User: What is the target, and where does the binder sit?

Reply: It is a periplasmic protein from Neisseria sp. 3986, possibly just one domain of it. The 83-residue minibinder sits against a helix, a strand and nearby loops. Every structure and binding verdict here comes from computation, not experiment.

User: Here is the target: MKKTFTALLISAAAASPLAMAKDVNIAENTSGLPAAQVENIARAAMALGAKEPLVIQKSADGVRISGSDSAVCQVKLSQDANPKILNVSCKK

And the starting binder: SKSKEEIVEELAEKYKDKLRKNKKDPKKMKKYMIEIKKELVKNGIPKEDRKYILMGLIYKYAGGDEKDAEPLDEYEAMASELQ

Modelled complex:
Amino acid sequence: MKKTFTALLISAAAASPLAMAKDVNIAENTSGLPAAQVENIARAAMALGAKEPLVIQKSADGVRISGSDSAVCQVKLSQDANPKILNVSCKK
Amino acid sequence: SKSKEEIVEELAEKYKDKLRKNKKDPKKMKKYMIEIKKELVKNGIPKEDRKYILMGLIYKYAGGDEKDAEPLDEYEAMASELQ
Repeated sequence: MKKTFTALLISAAAASPLAMAKDVNIAENTSGLPAAQVENIARAAMALGAKEPLVIQKSADGVRISGSDSAVCQVKLSQDANPKILNVSCKK
Repeated sequence: SKSKEEIVEELAEKYKDKLRKNKKDPKKMKKYMIEIKKELVKNGIPKEDRKYILMGLIYKYAGGDEKDAEPLDEYEAMASELQ
């Protein structure tokens, strides 16, 4: 007879790490930026009015984010090895 | 009731000149970010959306050139802390 207490796995481990977190729906991303930075600028653009799916493309001084509802955000990036967001400007 | 987009547009209109004018003054910028956060809470905006709305407004109105990059790093940290 084997005494195993593993049957008392309490489903109280319901600490959902990201209960409301969902992936941003990005149809195209040619930015070359780290994934965390892509998520931040995409969600900032969505907060400023861009709608999923998003298209993220390189531009002359950063990236351009196009939303499905004709919103277009220009994201200006610094020109160093670790680019930083300098500005986001959105137009509908 | 107001949509999230309407709330963001109202806050942008109310704070755009304040953010542009004071983007190099961390004390005033923190004051405005706290005010914006309070309005977002009052309007029922979820916690995860509040961070990104603050970051979006900061990038839109307090951003600029390479010389503005360092203050923006400070404001990004503030937006994360104010949650």

Should I expect the binder changes G64→P/L72→V to boost binding?

Reply: No, expect a decline. Loop residue G64 forms a backbone hydrogen bond with target L86, which proline, lacking an amide hydrogen, replaces with packing. In helix 4, L72 rests on target L86, whereas the shorter valine only grazes target I85. Either loss could matter, so the starting design stays.

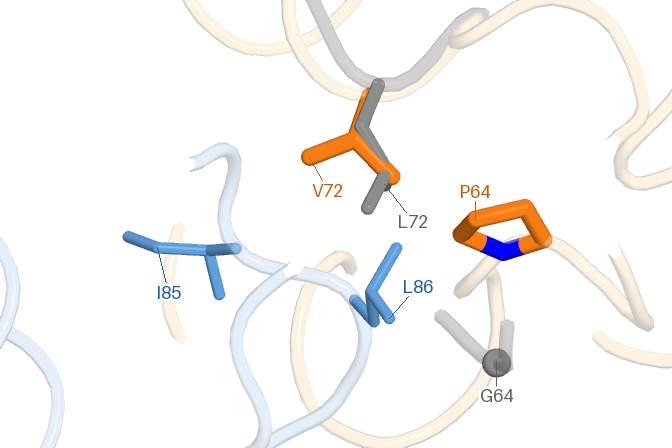
G64→P/L72→V near target I85 and L86, with old side chains gray, new ones orange and target residues blue. Each close-up shows one of several predicted models, with close polar atoms joined by dashes; some don't hold up in repeat predictions, and the text doesn't count them.

User: Does E70→D bind less or more avidly than the best design so far?

Reply: About equally, by prediction. Neither acid makes lasting target contact from this helix 4 position, and the change is dropped.

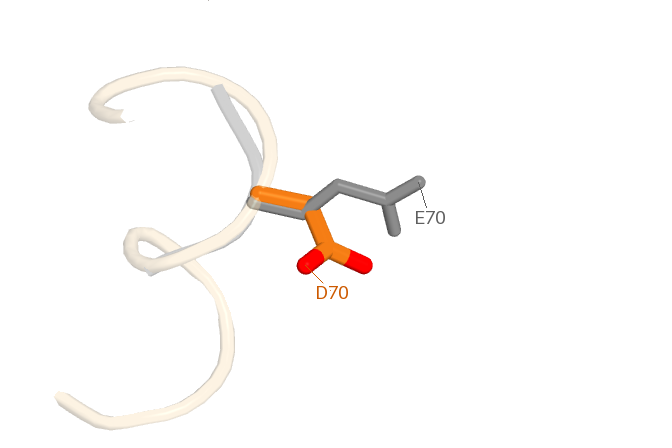
E70→D, with no target residue close enough to draw.

User: Is G56→W/A69→S likely to make the binder stickier?

Reply: No, likely less sticky. In helix 3, G56 only brushes target L48, while tryptophan spreads over target A44, L48, V88 and their neighbors. Position 69 trades a faint touch on target L86 for packing on K84. Helix 1 gains contacts too, but binder Y59 loses its hydrogen bond to target N87. The bulky ring may disturb that strand contact, and neither change is kept.

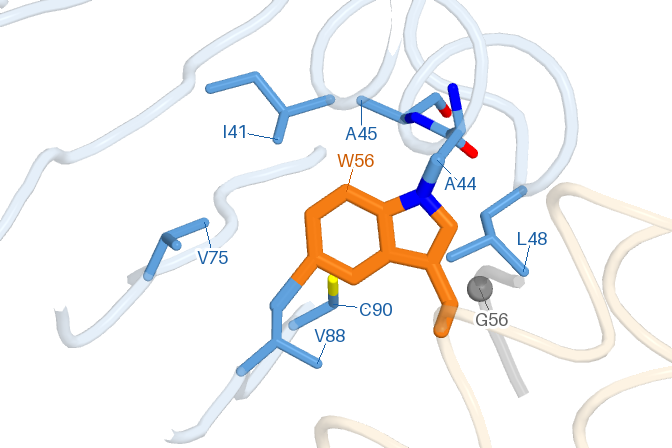
G56→W among target residues including A44, L48 and V88.

User: Should I expect a boost from L57→D/D73→Q?

Reply: No, expect a steep decline, with no reliable binding arrangement. Binder L57 lightly touches target L48, a poor neighbor for aspartate. Binder D73 forms a salt bridge with target K84, which neutral glutamine cannot do. Either could be responsible, and both are discarded.

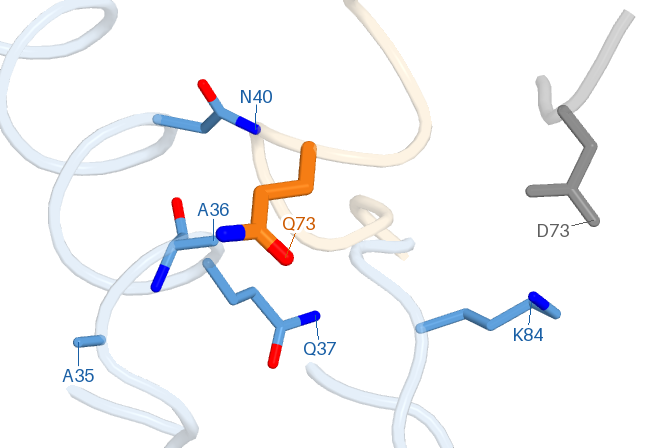
D73→Q with target residues including N40 and K84.

User: How avidly does the binder's E39→D variant bind, compared with the best design so far?

Reply: More avidly, the predictions say, so it is carried forward. This helix 2 position has no steady contact with the target before or after, leaving the gain unexplained.

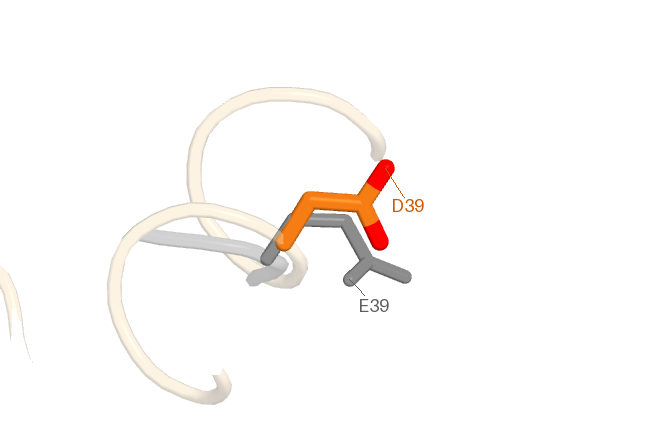
Binder E39→D, with no target residue within drawing range.

User: Would Y52→L/Y59→F make it stickier?

Reply: No, likely far less sticky, and no dependable pose emerges. Both tyrosines are in helix 3. Y52 lies against target R43, while Y59 packs on target A44, I85 and V88 and hydrogen-bonds to N87 and V88. Losing one ring and the other's hydroxyl may weaken both footholds, so the tyrosines stay.

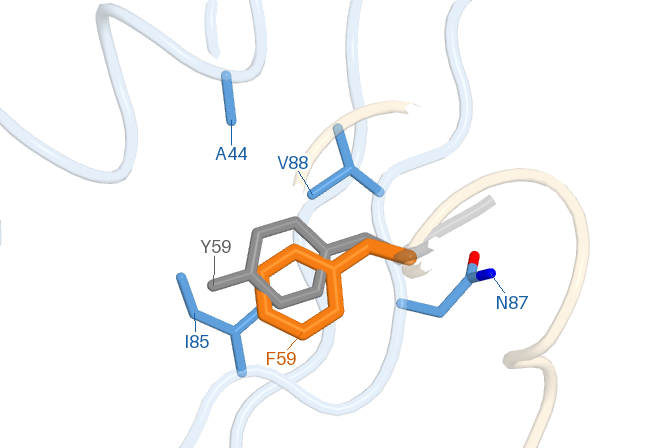
Y59→F with target A44, I85, N87 and V88.

User: Should Y59→F/A69→T boost binding?

Reply: No, expect a decline, so this step is set aside. Phenylalanine keeps the tyrosine's packing but not its hydrogen bonds, and threonine packs on target L86, which alanine only skims. The binder shifts, losing G64's backbone bond to target L86 while L72 gains one to target I85. The missing hydroxyl may contribute, though it isn't tested alone.

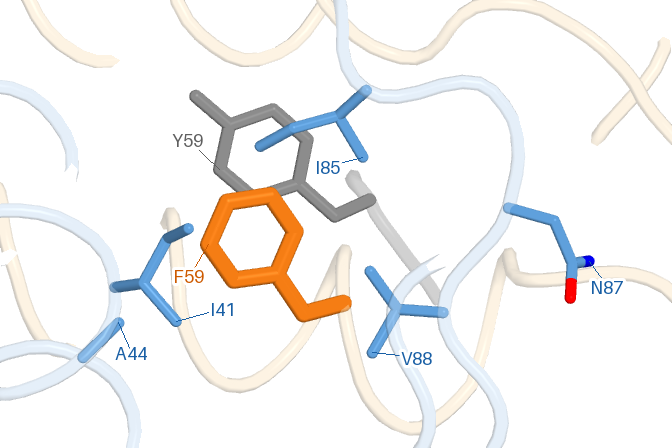
Y59→F beside target I41, A44, I85, N87 and V88.

User: Does G63→L/L72→M bind less or more avidly?

Reply: Much less avidly, by prediction, with no trustworthy pose. Binder G63 sits close to target L86 and N87, where leucine may not fit or may strain the loop. Flexible methionine may also cover target L86 less well than L72 does. Neither is kept.

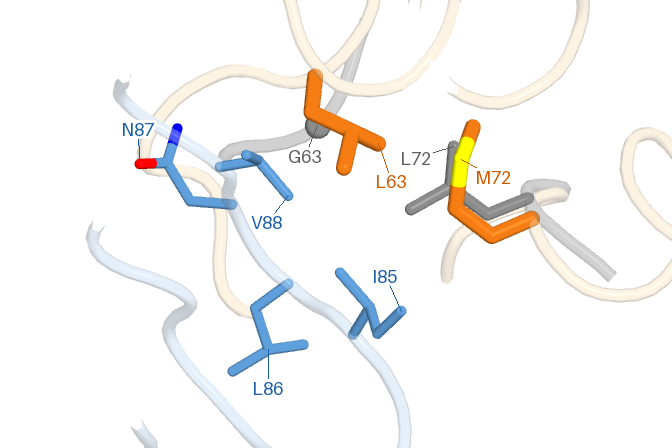
G63→L/L72→M near target I85, L86, N87 and V88.

User: Is Y59→W/E66→L likely to be stickier?

Reply: No, likely far less sticky, so both are dropped. Tryptophan packs on target I41, A44 and I85 but loses the tyrosine's hydrogen bonds. Loop residue E66 bonds to the backbone of target Q79, whereas leucine settles on another patch, including target L33 and I41. In the shifted pose, binder G64 pairs with target I85 instead of L86. The new hydrophobic contacts apparently cannot replace the original alignment.

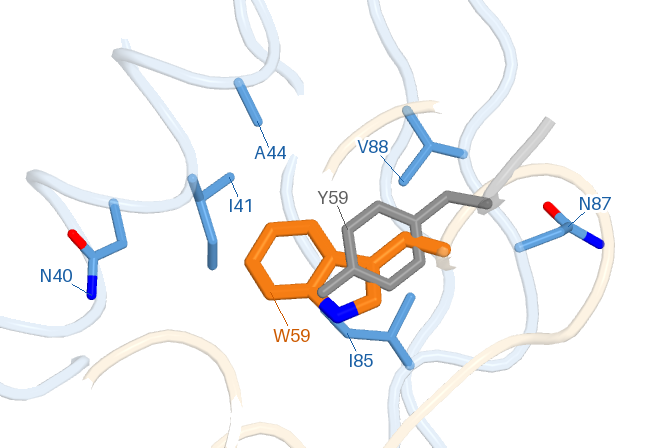
Y59→W among target residues including I41, A44 and I85.

User: Should I expect E81→Q to boost binding?

Reply: No, expect about the same. This helix 4 position doesn't engage the target with or without its charge, and E81 stays.

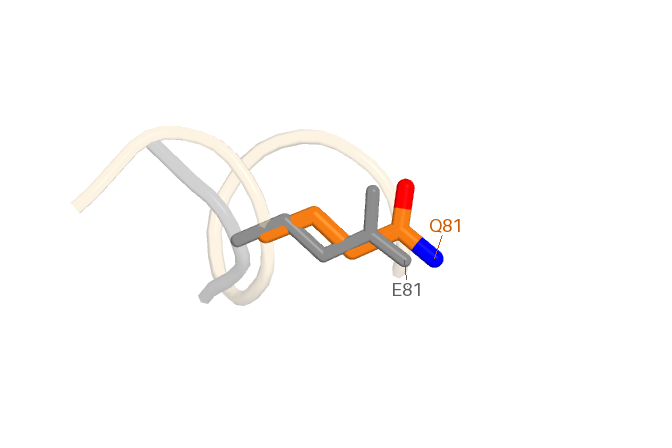
E81→Q, with no target residue near enough to show.

User: Is R50→Y/E76→K a less or more avid binder than the best design so far?

Reply: More avid, as modelled, and both changes are kept. Position 50, in helix 3, makes no steady target contact either way. Position 76, in helix 4, goes from none to grazing target N40. Meanwhile binder E5 loses a salt bridge to target K92, and binder I53 and Y59 lose packing on the target helix, so contacts don't explain the gain.

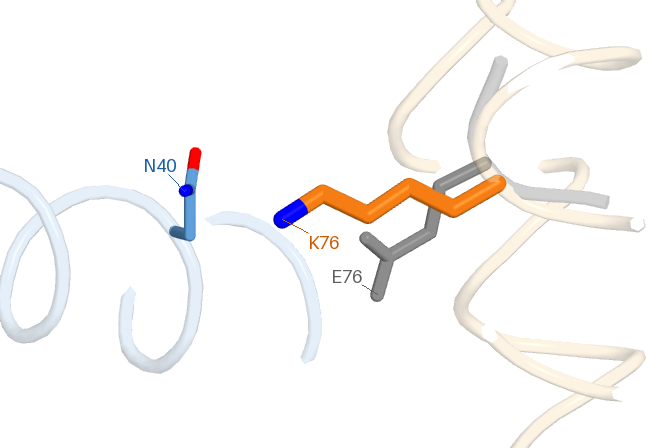
Binder E76→K near target N40.

User: Is G56→A/G64→L likely to make it stickier?

Reply: Yes, likely stickier, and both are carried forward. Alanine packs on target A44 and L48, where glycine hardly reaches. Its methyl plausibly fills a small gap without tryptophan's bulk, and it suits a helix. L64 retains the backbone bond to target L86, though glycine's bond to target K76 goes. The credit can't be divided between them.

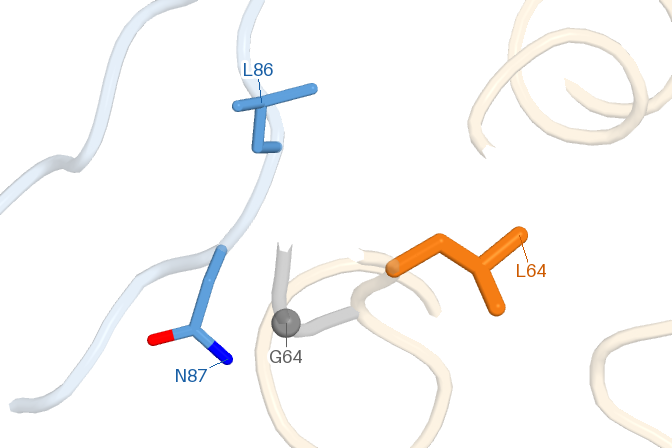
G64→L beside target L86 and N87.

User: Should I expect I58→L/L64→G to boost binding?

Reply: No, expect a large decline, so I58 and L64 stay. Position 58, in helix 3, has no steady target contact with either side chain. Glycine keeps the bond to target L86, but binder K60 comes off target L48. A looser loop or altered packing within the binder could be the cause.

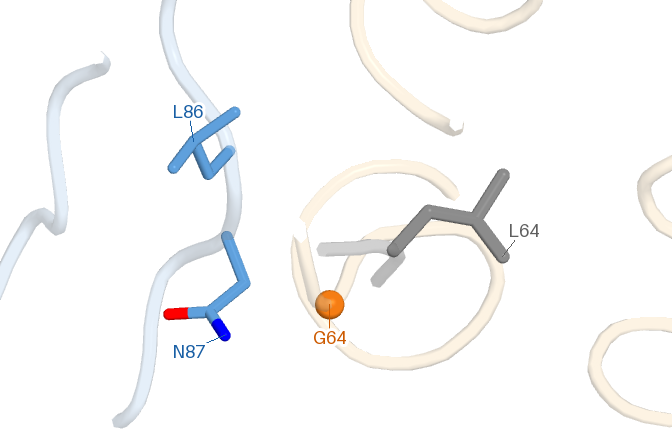
L64→G beside target L86 and N87.

User: Does the binder's K76→M variant bind less or more avidly?

Reply: Far less avidly, according to the prediction, so lysine stays. Methionine loses the light touch on target N40, which binder M55 now packs against. Lysine's charged tip may matter, though so faint a contact hardly explains the drop.

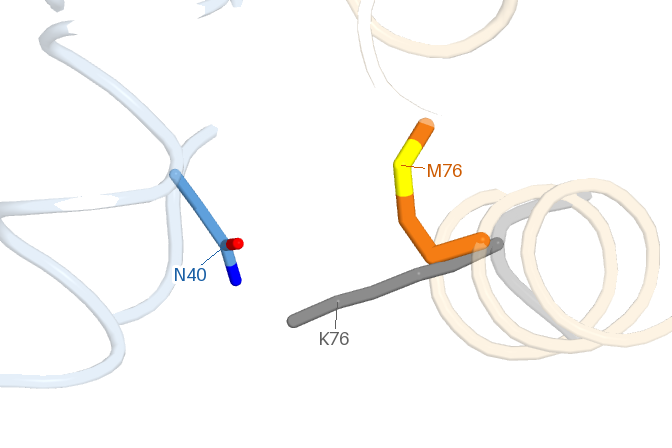
Binder K76→M near target N40.

User: Would K38→D/Y75→L make it stickier?

Reply: No, likely much less sticky, and neither is kept. These positions, in helices 2 and 4, lack steady target contacts before and after, and binder E66 even regains packing on target L86. The cause may lie within the binder's fold.

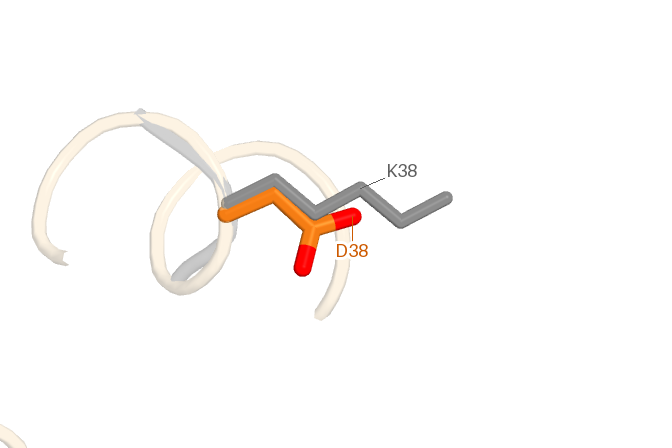
K38→D, with no target residue close enough to draw.

User: Should I expect E70→D/Y75→L to boost binding?

Reply: No, expect a sharp decline, so both are dropped. D70 gains a salt bridge to target K84 that E70 lacks, and binder E66 no longer sits near the like-charged target D80. Position 75 still makes no steady target contact. Since E70→D alone is neutral in an earlier design and both Y75→L steps fare badly, suspicion falls on losing the tyrosine.

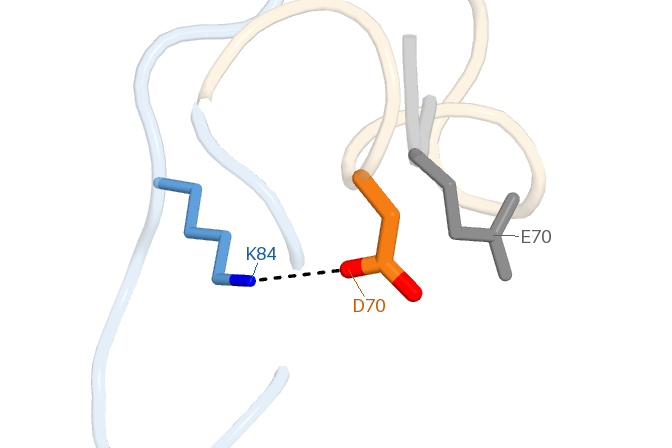
E70→D with target K84.

User: Which design comes out best?

Reply: The one carrying E39→D/R50→Y/G56→A/G64→L/E76→K. It is predicted to bind far better than the start, with a confidently modelled interface.

Its sequence is: SKSKEEIVEELAEKYKDKLRKNKKDPKKMKKYMIEIKKDLVKNGIPKEDYKYILMALIYKYAGLDEKDAEPLDEYKAMASELQ

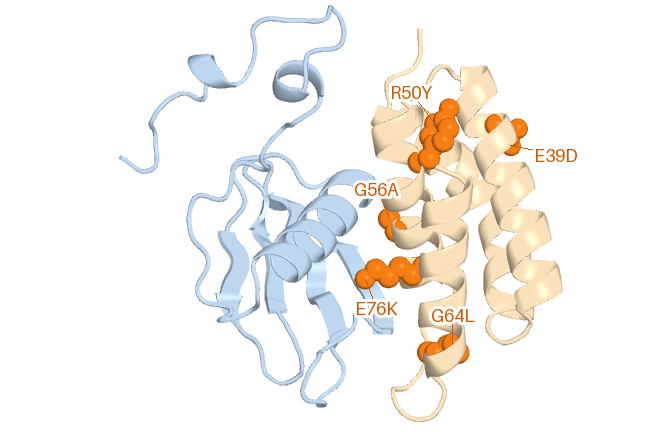
The final complex, with the target pale blue, the binder pale orange and changed side chains as orange spheres.

User: What does this target want from a binder?

Reply: The predictions favor pairing with the target's strand, through tyrosine at binder position 59 against N87 and V88, and a free backbone amide at 64, as leucine provides, against L86. Along the target helix, they favor binder Y52 on R43, a small alanine at 56 on A44 and L48, and binder K60 on L48.

Binder L72 covers target L86, binder E66 hydrogen-bonds to target Q79, and the binder's acidic E5 and D73 meet target K51 and K84. Binder D39, Y75 and K76 also look worth keeping, despite little or no contact.

The predictions disfavor methionine at 76. From paired changes, and so less certainly, they also disfavor proline at 64, great bulk at 56, leucine at 63, replacing Y59 or L72, and removing the charge at 73.